Mutating a minibinder against a YhcH/YjgK/YiaL family protein

The target is a YhcH/YjgK/YiaL family protein from Lactobacillaceae: MFISNKSDSTATFLSNIPALKPVFDFLKNTDLSSLELGKHDISAGIFANVQEYDTKEEKLGRWESHKKYIDFQYIISGQERIKTTSNSKLTLKDDELDKKDALYYEKYQGSTSLIELHQDDFGVFLPEDAHEACLNLDSVSHVKKAVIKIPYSLLF

The starting design is a minibinder of 76 residues: VSDRIAIPRKLGEKLEGSRFTAAELIAIIRRELGDDQDPQYIEHLAQNIEAVKAAHGDRFRVRRGDDPRTYFIEAA

The two are predicted to dock like this:
């Protein structure tokens, strides 16, 4: 798991990985504020899902992870909280891998990492990095987000 | 809290000019966006529609925004 800002050293480190360079080129060369909602193809099976929503209370959240794709979640505007822990700590509830590339988990009350993402912050979630996203920080926030899907096979 | 819900242009163009209930919109969103978008986002849109229904009633429209590429679900 990586948590960074577009201007920080972790982002520079990640941008030097050949398979991730198209992601950072897309983010650099695109007017993100005017980027249309929906799917945008990037290259090599990498694509962005551009989304806009109001955040929600944690009780409405859902734990998920992915196997085929790595999630690169970039906040274009607004802010949200993401809870994360190793999927080895969670109990599987629903297996939707074949249709949705998603595993859904039972609610978890044990130890988690709490992540705050603000504008131009991003999180990179590998298959073991289960997350509960789109949560309020202090109050409801209106969020525009790019969820960039990177084929796991490009890196591993 | 937003009183309108942004949706992709492809969907907005199909729905502009009609009236809907929350249930109709949610079914359309699941059908039309289910192949391209994350399931969590689709359920999040459904939750946002239910919140608007609770505040403003069960009658919705889709309108184009000031930016002609943008479309919104709002109370009718």
């Amino acid at each position: 798991m990586f948590i960074s800002n577009k201007s920080d050293s972790t982002a520079t480190f990640l941008s030097n990985i050949p398979a991730l360079k198209p992601v950072f080129d897309f983010l650099k060369n695109t007017d993100l504020s005017s980027l249309e909602l929906g799917k945008h193809d990037i290259s090599a099976g990498i694509f962005a899902n551009v989304q806009e929503y109001d955040t929600k209370e944690e009780k409405l959240g859902r734990w998920e992870s992915h196997k085929k794709y790595i999630d690169f979640q970039y906040i274009i505007s607004g802010q949200e909280r993401i809870k994360t822990t190793s999927n080895s700590k969670l109990t599987l509830k629903d297996d939707e891998l074949d249709k949705k590339d998603a595993l859904y988990y039972e609610k978890y009350q044990g130890s988690t990492s709490l992540i705050e993402l603000h504008q131009d912050d991003f999180g990179v979630f590998l298959p073991e990095d289960a997350h509960e996203a789109c949560l309020n920080l202090d109050s409801v926030s209106h969020v525009k987000k790019a969820v960039i899907k990177i084929p796991y096979s490009l890196l591993f | 809290v937003s009183d309108r819900i942004a949706i992709p242009r492809k969907l907005g163009e199909k729905l502009e000019g009609s009236r809907f209930t929350a249930a109709e919109l949610i079914a359309i969103i699941r059908r039309e966006l289910g192949d391209d978008q994350d399931p969590q986002y689709i359920e999040h849109l459904a939750q946002n529609i239910e919140a608007v229904k609770a505040a403003h009633g069960d009658r919705f429209r889709v309108r184009r925004g000031d930016d002609p590429r943008t479309y919104f679900i709002e109370a009718a």

Every structure and outcome described here is a model's prediction, and none has been measured in an experiment.

1. Problem: With the starting design as the baseline, what does Ile7→Gln do in a loop of the binder? Solution: The calculation strongly disfavors it. Ile7 only grazes target Leu37, yet the mutant cannot be placed reliably on the target. So faint a contact hardly explains the loss; perhaps the nonpolar side chain supports the binder's own structure in a way that polar glutamine cannot.

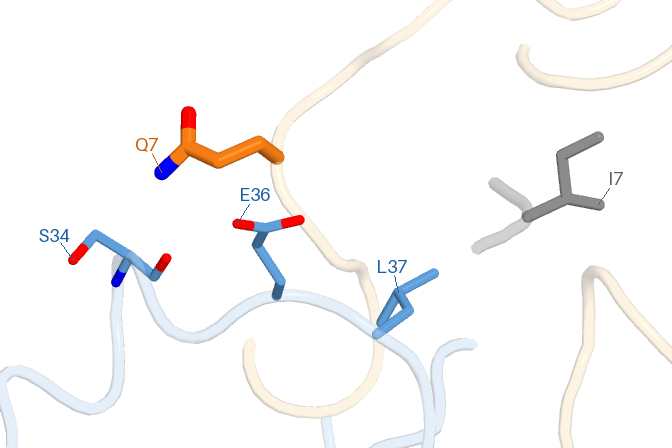
Ile7→Gln, laid onto the baseline's pose near target Ser34, Glu36 and Leu37, with the old side chain gray, the new one orange and target residues blue. Only one of the repeated predictions is pictured each time, with dashes for its possible hydrogen bonds; the discussion ignores those that don't recur across predictions.

2. Problem: Does it matter if one basic loop residue replaces another, as in Arg69→Lys? Solution: Predicted affinity is essentially unchanged, and the baseline keeps arginine. Lysine rests against target Glu36 just as arginine does. Both offer a long side chain with a positive tip, and either seems to suit this acidic neighbor.

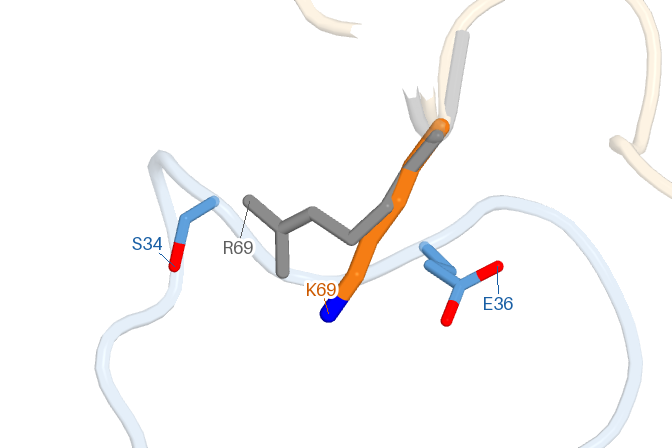
Arg69→Lys beside target Ser34 and Glu36.

3. Problem: How does the binder fare with the loop mutation Ala6→Glu? Solution: The modelled interface deteriorates sharply. Alanine's methyl group lies against target Glu52, whereas the mutant has no dependable bound position. A likely reason is that glutamate brings both extra bulk and a negative charge to a spot beside a target carboxylate.

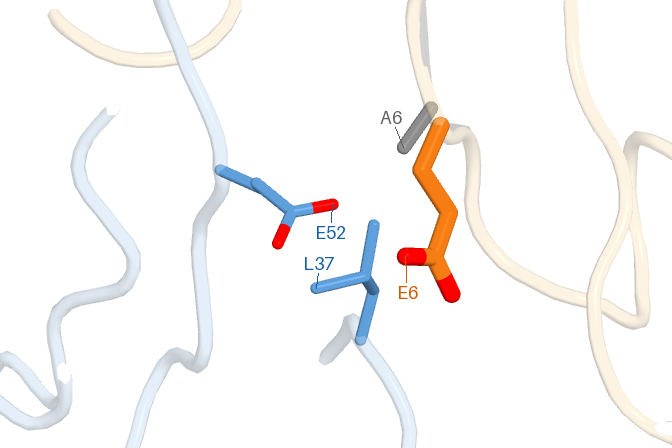
Ala6→Glu with target Leu37 and Glu52.

4. Problem: What follows from Pro39→Asp, at the start of the binder's third helix? Solution: Predicted affinity increases, and this mutant becomes the baseline. Proline simply leans on target Lys100. Aspartate keeps that contact and forms salt bridges with target Arg62 and Lys100, while elsewhere binder Asp36 settles against target Lys39. The gain plausibly comes from giving a basic patch of the target an opposite charge.

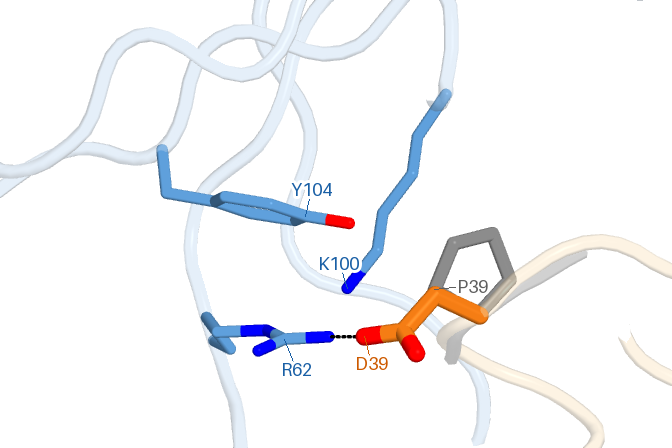
Pro39→Asp among target Arg62, Lys100 and Tyr104.

5. Problem: What if the charge at loop position 69 is reversed, with Arg69→Glu? Solution: The mutant is disfavored by the calculation. Arginine lies against target Glu36, but glutamate scarcely reaches it, and binder Ser2 loses its hydrogen bond to target His142. Since lysine is tolerated here, repulsion between the acidic side chains is a reasonable explanation.

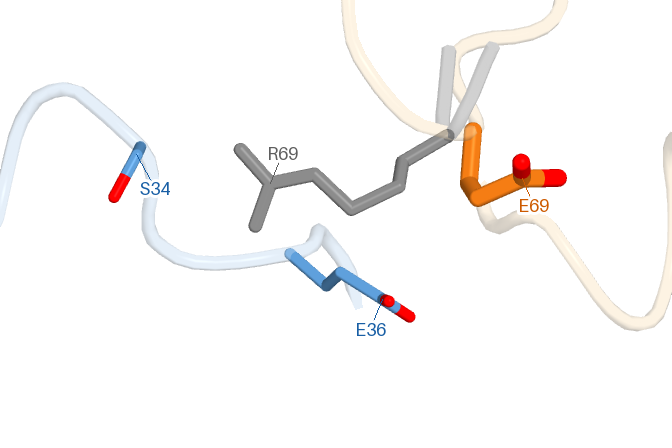
Arg69→Glu beside target Ser34 and Glu36.

6. Problem: What comes of lengthening the binder's first side chain with Val1→Leu? Solution: The modelled interface holds level, so valine stays. Valine touches target Val140, while leucine meets target Asp54 instead. Binder His44 stops packing against that aspartate, and binder Asp39 gains a hydrogen bond to target Tyr104. These exchanges either balance or matter little.

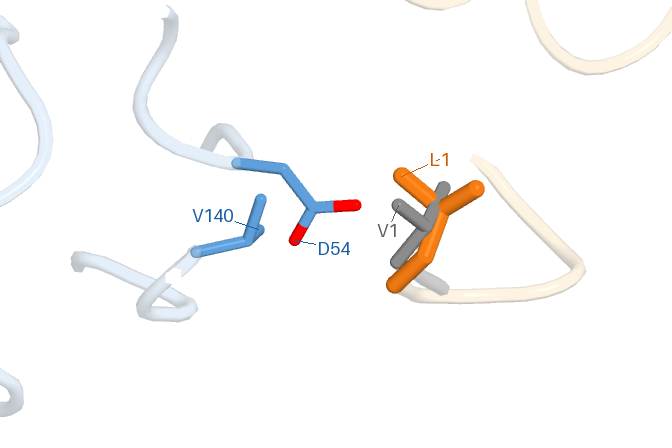
Val1→Leu with target Asp54 and Val140.

7. Problem: How does the calculation treat Pro8→Tyr, just before the binder's first helix? Solution: Predicted affinity decreases. Tyrosine contacts target Leu37 and Gly38, as proline does, but binder Ser2 loses its hydrogen bond to target His142 and binder Asp36 parts from target Lys39. The larger ring, or the loss of proline's backbone restraint, may shift how the binder sits.

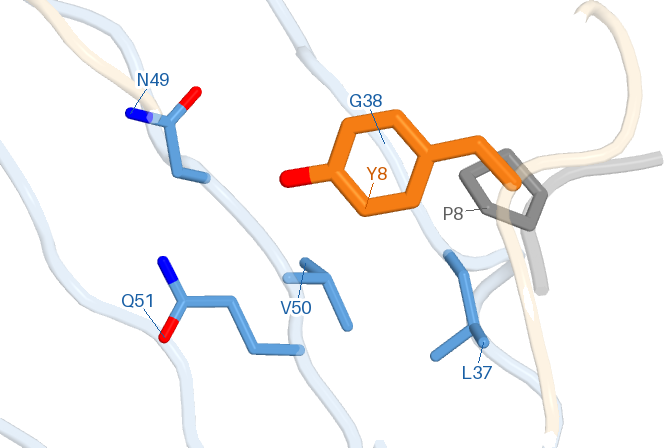
Pro8→Tyr with target Leu37, Gly38, Asn49, Val50 and Gln51.

8. Problem: What happens when Gln40→Ala trims a side chain in the third helix? Solution: The calculation has no real preference, and the baseline stands. Glutamine sits against target Glu64, whereas alanine only brushes that residue and target Arg62. The salt bridge from binder Asp39 to target Arg62 also disappears, which suggests that neither this bridge nor the glutamine contact is essential.

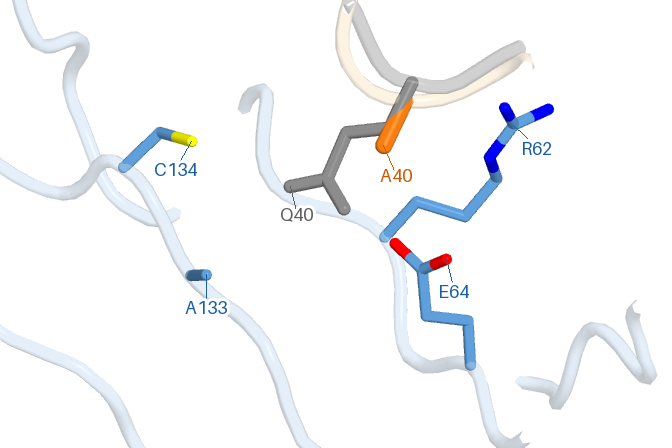
Gln40→Ala near target Arg62, Glu64, Ala133 and Cys134.

9. Problem: What is the effect of Asp38→Arg, in the loop leading into the third helix? Solution: Predicted affinity decreases steeply. In the baseline, Asp38 hydrogen bonds to target Gln51; with arginine, the model finds no trustworthy arrangement of the complex. Asp38 pairs with target Lys149 in the starting design, so a long, positive side chain may be both crowded and repelled here.

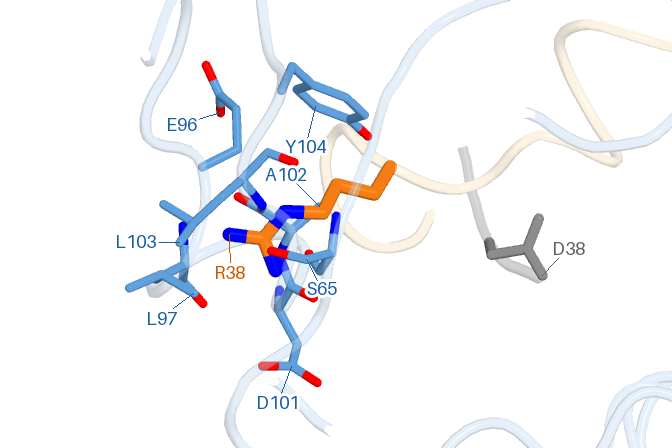
Asp38→Arg, laid onto the baseline's pose, with target residues including Ser65, Glu96, Asp101 and Tyr104.

10. Problem: Back at loop position 7, how does a small nonpolar residue fare in Ile7→Ala? Solution: The modelled interface deteriorates. Alanine skims target Leu37 much as isoleucine does. Binder Arg9 gains packing against target Glu36, but binder Pro8 loses target Gly38 and binder Asp36 loses target Lys39. The changes fall on other residues, consistent with the bulk of Ile7 helping to position them.

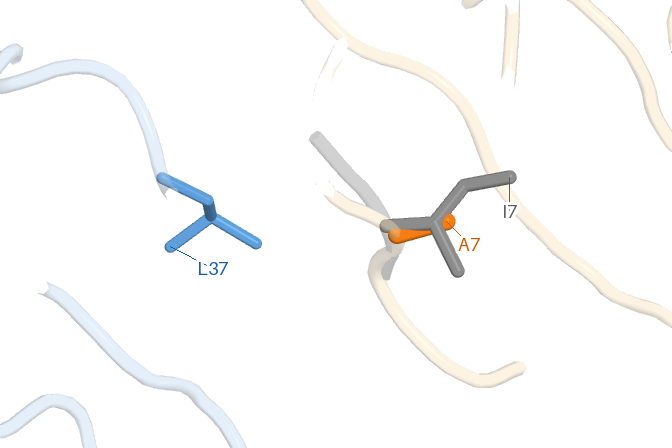
Ile7→Ala next to target Leu37.

11. Problem: What does His44→Asn do in the third helix? Solution: The modelled interface improves greatly, and the mutation joins Asp39 in the baseline. Histidine lies along target Tyr53, Asp54, Thr55 and Lys56 and hydrogen bonds to the Asp54 backbone. Asparagine nestles against target Tyr53, Lys56 and Cys134 and hydrogen bonds to Lys56 instead. Binder Gln47 now meets target Leu60 and binder Asn48 packs against target Asp54, although binder Pro8, Asp36 and Gln40 lose contacts. The smaller amide, a good acceptor for lysine, may let this part of the helix sit more snugly.

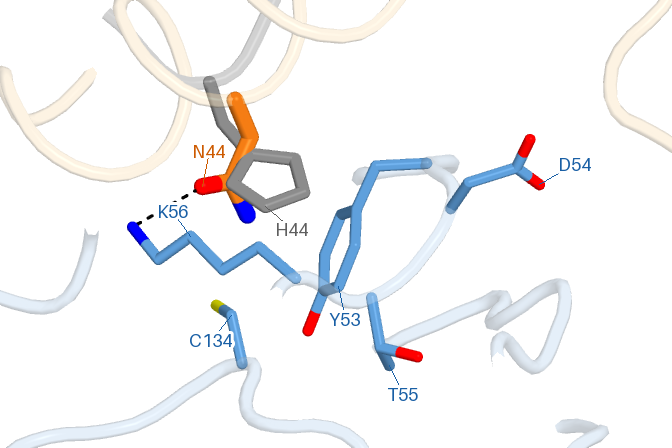
His44→Asn with target Tyr53, Asp54, Thr55, Lys56 and Cys134.

12. Problem: One helical turn earlier, what results from Tyr41→Arg? Solution: This mutant is heavily disfavored by the calculation. Both side chains contact target Gln51, but their surroundings rearrange. Binder Gln37 reaches target Tyr69, and binder Gln40 and Gln47 hydrogen bond to target Lys145 and Lys56, respectively. Meanwhile, the newly gained packing of binder Gln47 and Asn48 is lost. The aromatic ring may seat the helix in a way that added hydrogen bonds cannot replace.

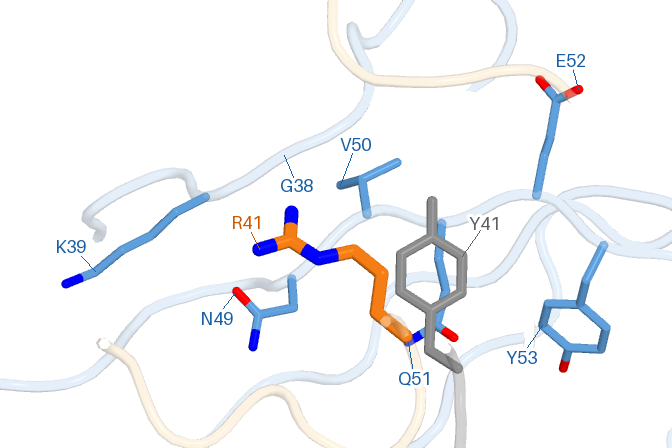
Tyr41→Arg with target Gly38, Lys39 and Asn49 through Tyr53.

13. Problem: How does the design respond to Thr70→Arg, in a loop near the binder's C-terminus? Solution: The calculation favors it, and Arg70 is carried forward. Threonine has no consistent contact with the target, whereas arginine forms a salt bridge with target Glu52. Binder Asn44 also gains a hydrogen bond to the backbone of target Asp54. Arginine appears to supply both the reach and the charge to engage this acidic strand residue.

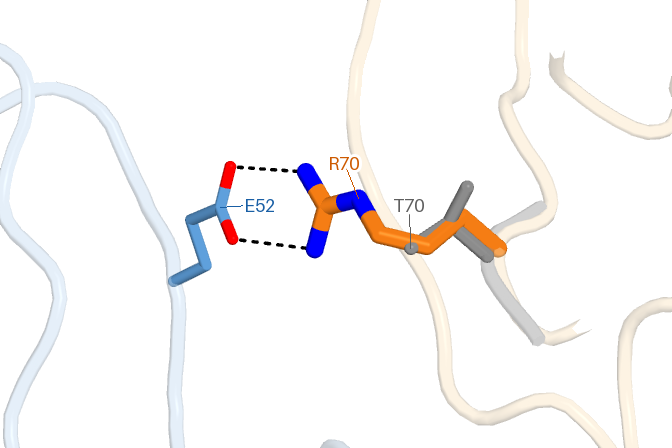
Thr70→Arg with target Glu52.

14. Problem: Where does Arg9→Glu, in the first helix, leave the design? Solution: Predicted affinity decreases. The salt bridge to target Glu36 gives way to like charges close together. Binder Arg69 also loses contact with that glutamate, and binder Asn44 loses its bond to the target Asp54 backbone. A new hydrogen bond from binder Asp38 to target Gln51 apparently cannot offset these losses and the likely repulsion.

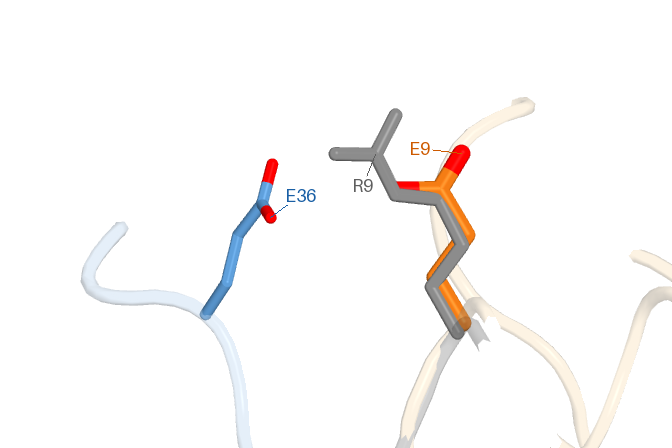
Arg9→Glu with target Glu36.

15. Problem: What if the third helix becomes more hydrophobic through Gln47→Met? Solution: Predicted affinity stays about where it is, and the baseline retains glutamine. Gln47 makes only glancing contact with target Leu60, while methionine lies against both Lys56 and Leu60 of the target. The extra packing brings no evident benefit, for reasons the contacts do not reveal.

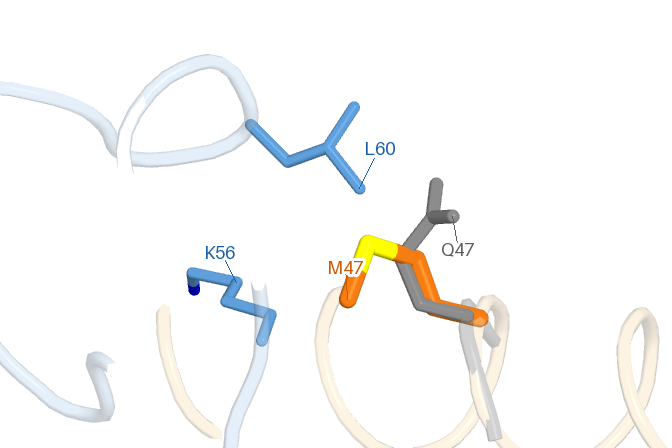
Gln47→Met beside target Lys56 and Leu60.

16. Problem: How does the loop mutant Ile7→Val compare with the baseline? Solution: The calculation rates them about equally, so isoleucine remains. Valine has the same light touch on target Leu37, and binder Pro8 regains contact with target Gly38. Taken with the glutamine and alanine mutants, this suggests that position 7 needs a branched, nonpolar side chain of moderate size.

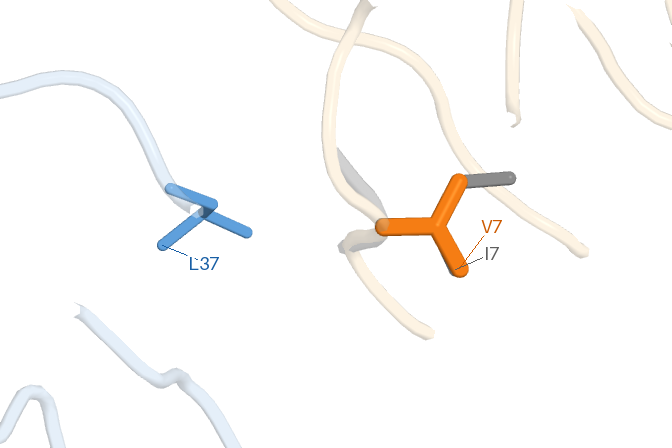
Ile7→Val next to target Leu37.

17. Problem: What happens in the third helix when Tyr41→Thr puts a hydroxyl on a shorter side chain? Solution: The modelled interface deteriorates severely. In the current baseline, tyrosine contacts target Gln51 and Tyr53. Threonine keeps Gln51 and even hydrogen bonds to it, but no longer packs against Tyr53. Hydrogen bonds from binder Gln37 to target Gln51 and from binder Asn44 to the target Asp54 backbone vanish. As with arginine, the missing ring is the likely cause.

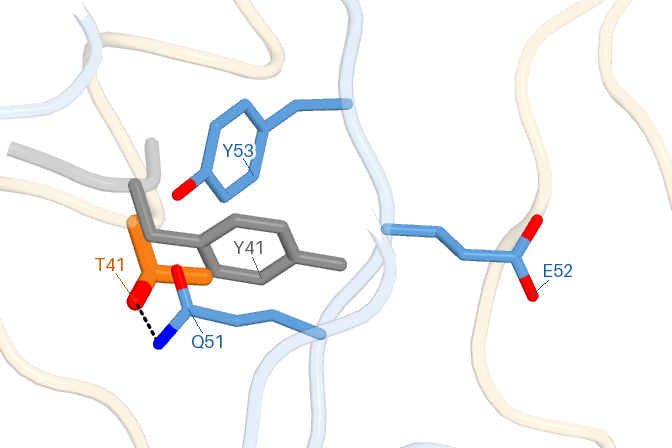
Tyr41→Thr with target Gln51, Glu52 and Tyr53.

18. Problem: What does the loop mutation Ala6→Glu do now that the baseline carries Asp39, Asn44 and Arg70? Solution: Again, predicted affinity decreases greatly. This time there is a pose to inspect: glutamate touches target Leu37 and puts its charge near target Glu52, where alanine fits against the surface. Binder Arg69 gains a salt bridge to target Glu36, but binder Asn44 loses its bond to the target Asp54 backbone. The picture supports the repulsion inferred earlier.

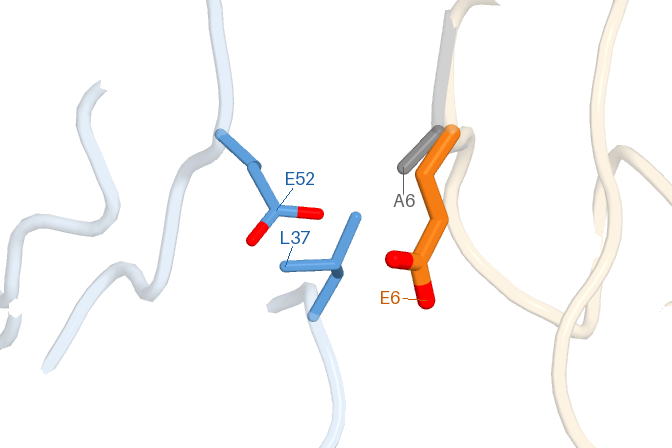
Ala6→Glu near target Leu37 and Glu52.

19. Problem: What comes of shortening the binder's first side chain with Val1→Ala? Solution: The modelled interface neither improves nor deteriorates appreciably, and valine is kept. Its contact with target Val140 fades to a light brush of alanine against target Asp54 and Val140. With leucine also tolerated, this terminal side chain seems to contribute little.

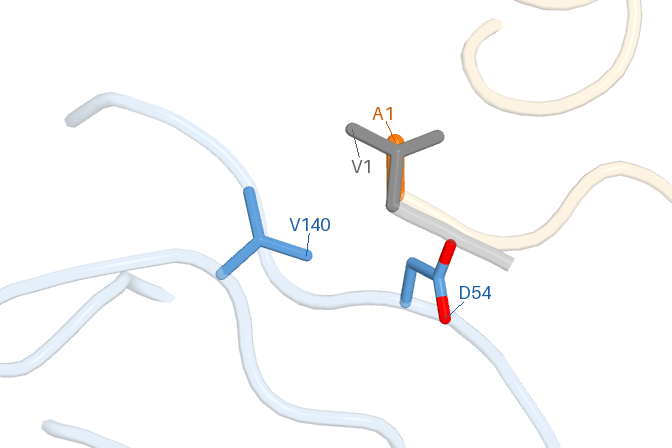
Val1→Ala with target Asp54 and Val140.

The best design overall carries Pro39→Asp, His44→Asn and Thr70→Arg. The calculation strongly favors it over the start and models its interface with confidence.

Its sequence is: VSDRIAIPRKLGEKLEGSRFTAAELIAIIRRELGDDQDDQYIENLAQNIEAVKAAHGDRFRVRRGDDPRRYFIEAA

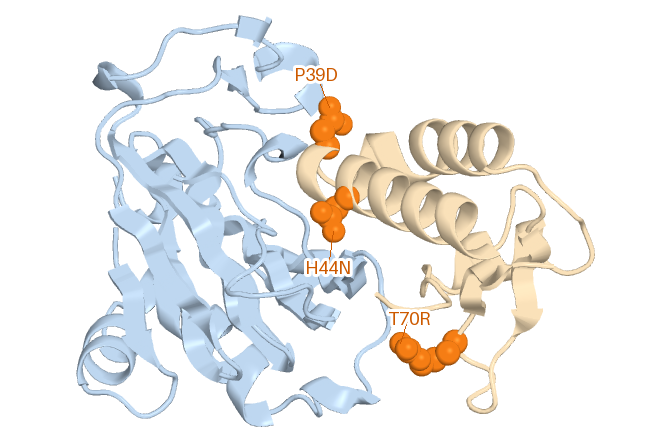
The whole final complex, with the target pale blue, the binder pale orange and the side chains of binder Asp39, Asn44 and Arg70 as orange spheres.

What, then, does this target want from a binder? The predictions favor a third helix seated against the target strand around Gln51 to Asp54. Binder position 41 does best with tyrosine, whose side chain contacts target Gln51 and Tyr53. Position 44 prefers compact asparagine to histidine, hydrogen bonding to target Lys56 and the Asp54 backbone. Binder Ser2 and Asn48 also bond to target Asp54, though no mutant tests them.

Around this center, the predictions favor complementary charges: binder Asp39 facing target Lys100 and Arg62, binder Arg70 facing target Glu52, and binder Arg9 with a basic residue at 69 facing target Glu36. In the binder's loops, they favor keeping alanine at 6, isoleucine or valine at 7, proline at 8 and aspartate at 38. Positions 1, 40 and 47 tolerate the mutations tried.

The calculation disfavors glutamate at binder positions 6, 9 and 69, all near target acids, as well as arginine at 38 and tyrosine at 8. It also disfavors glutamine or alanine at 7, although that position hardly meets the target, and giving up the ring at 41, even when new hydrogen bonds appear in exchange.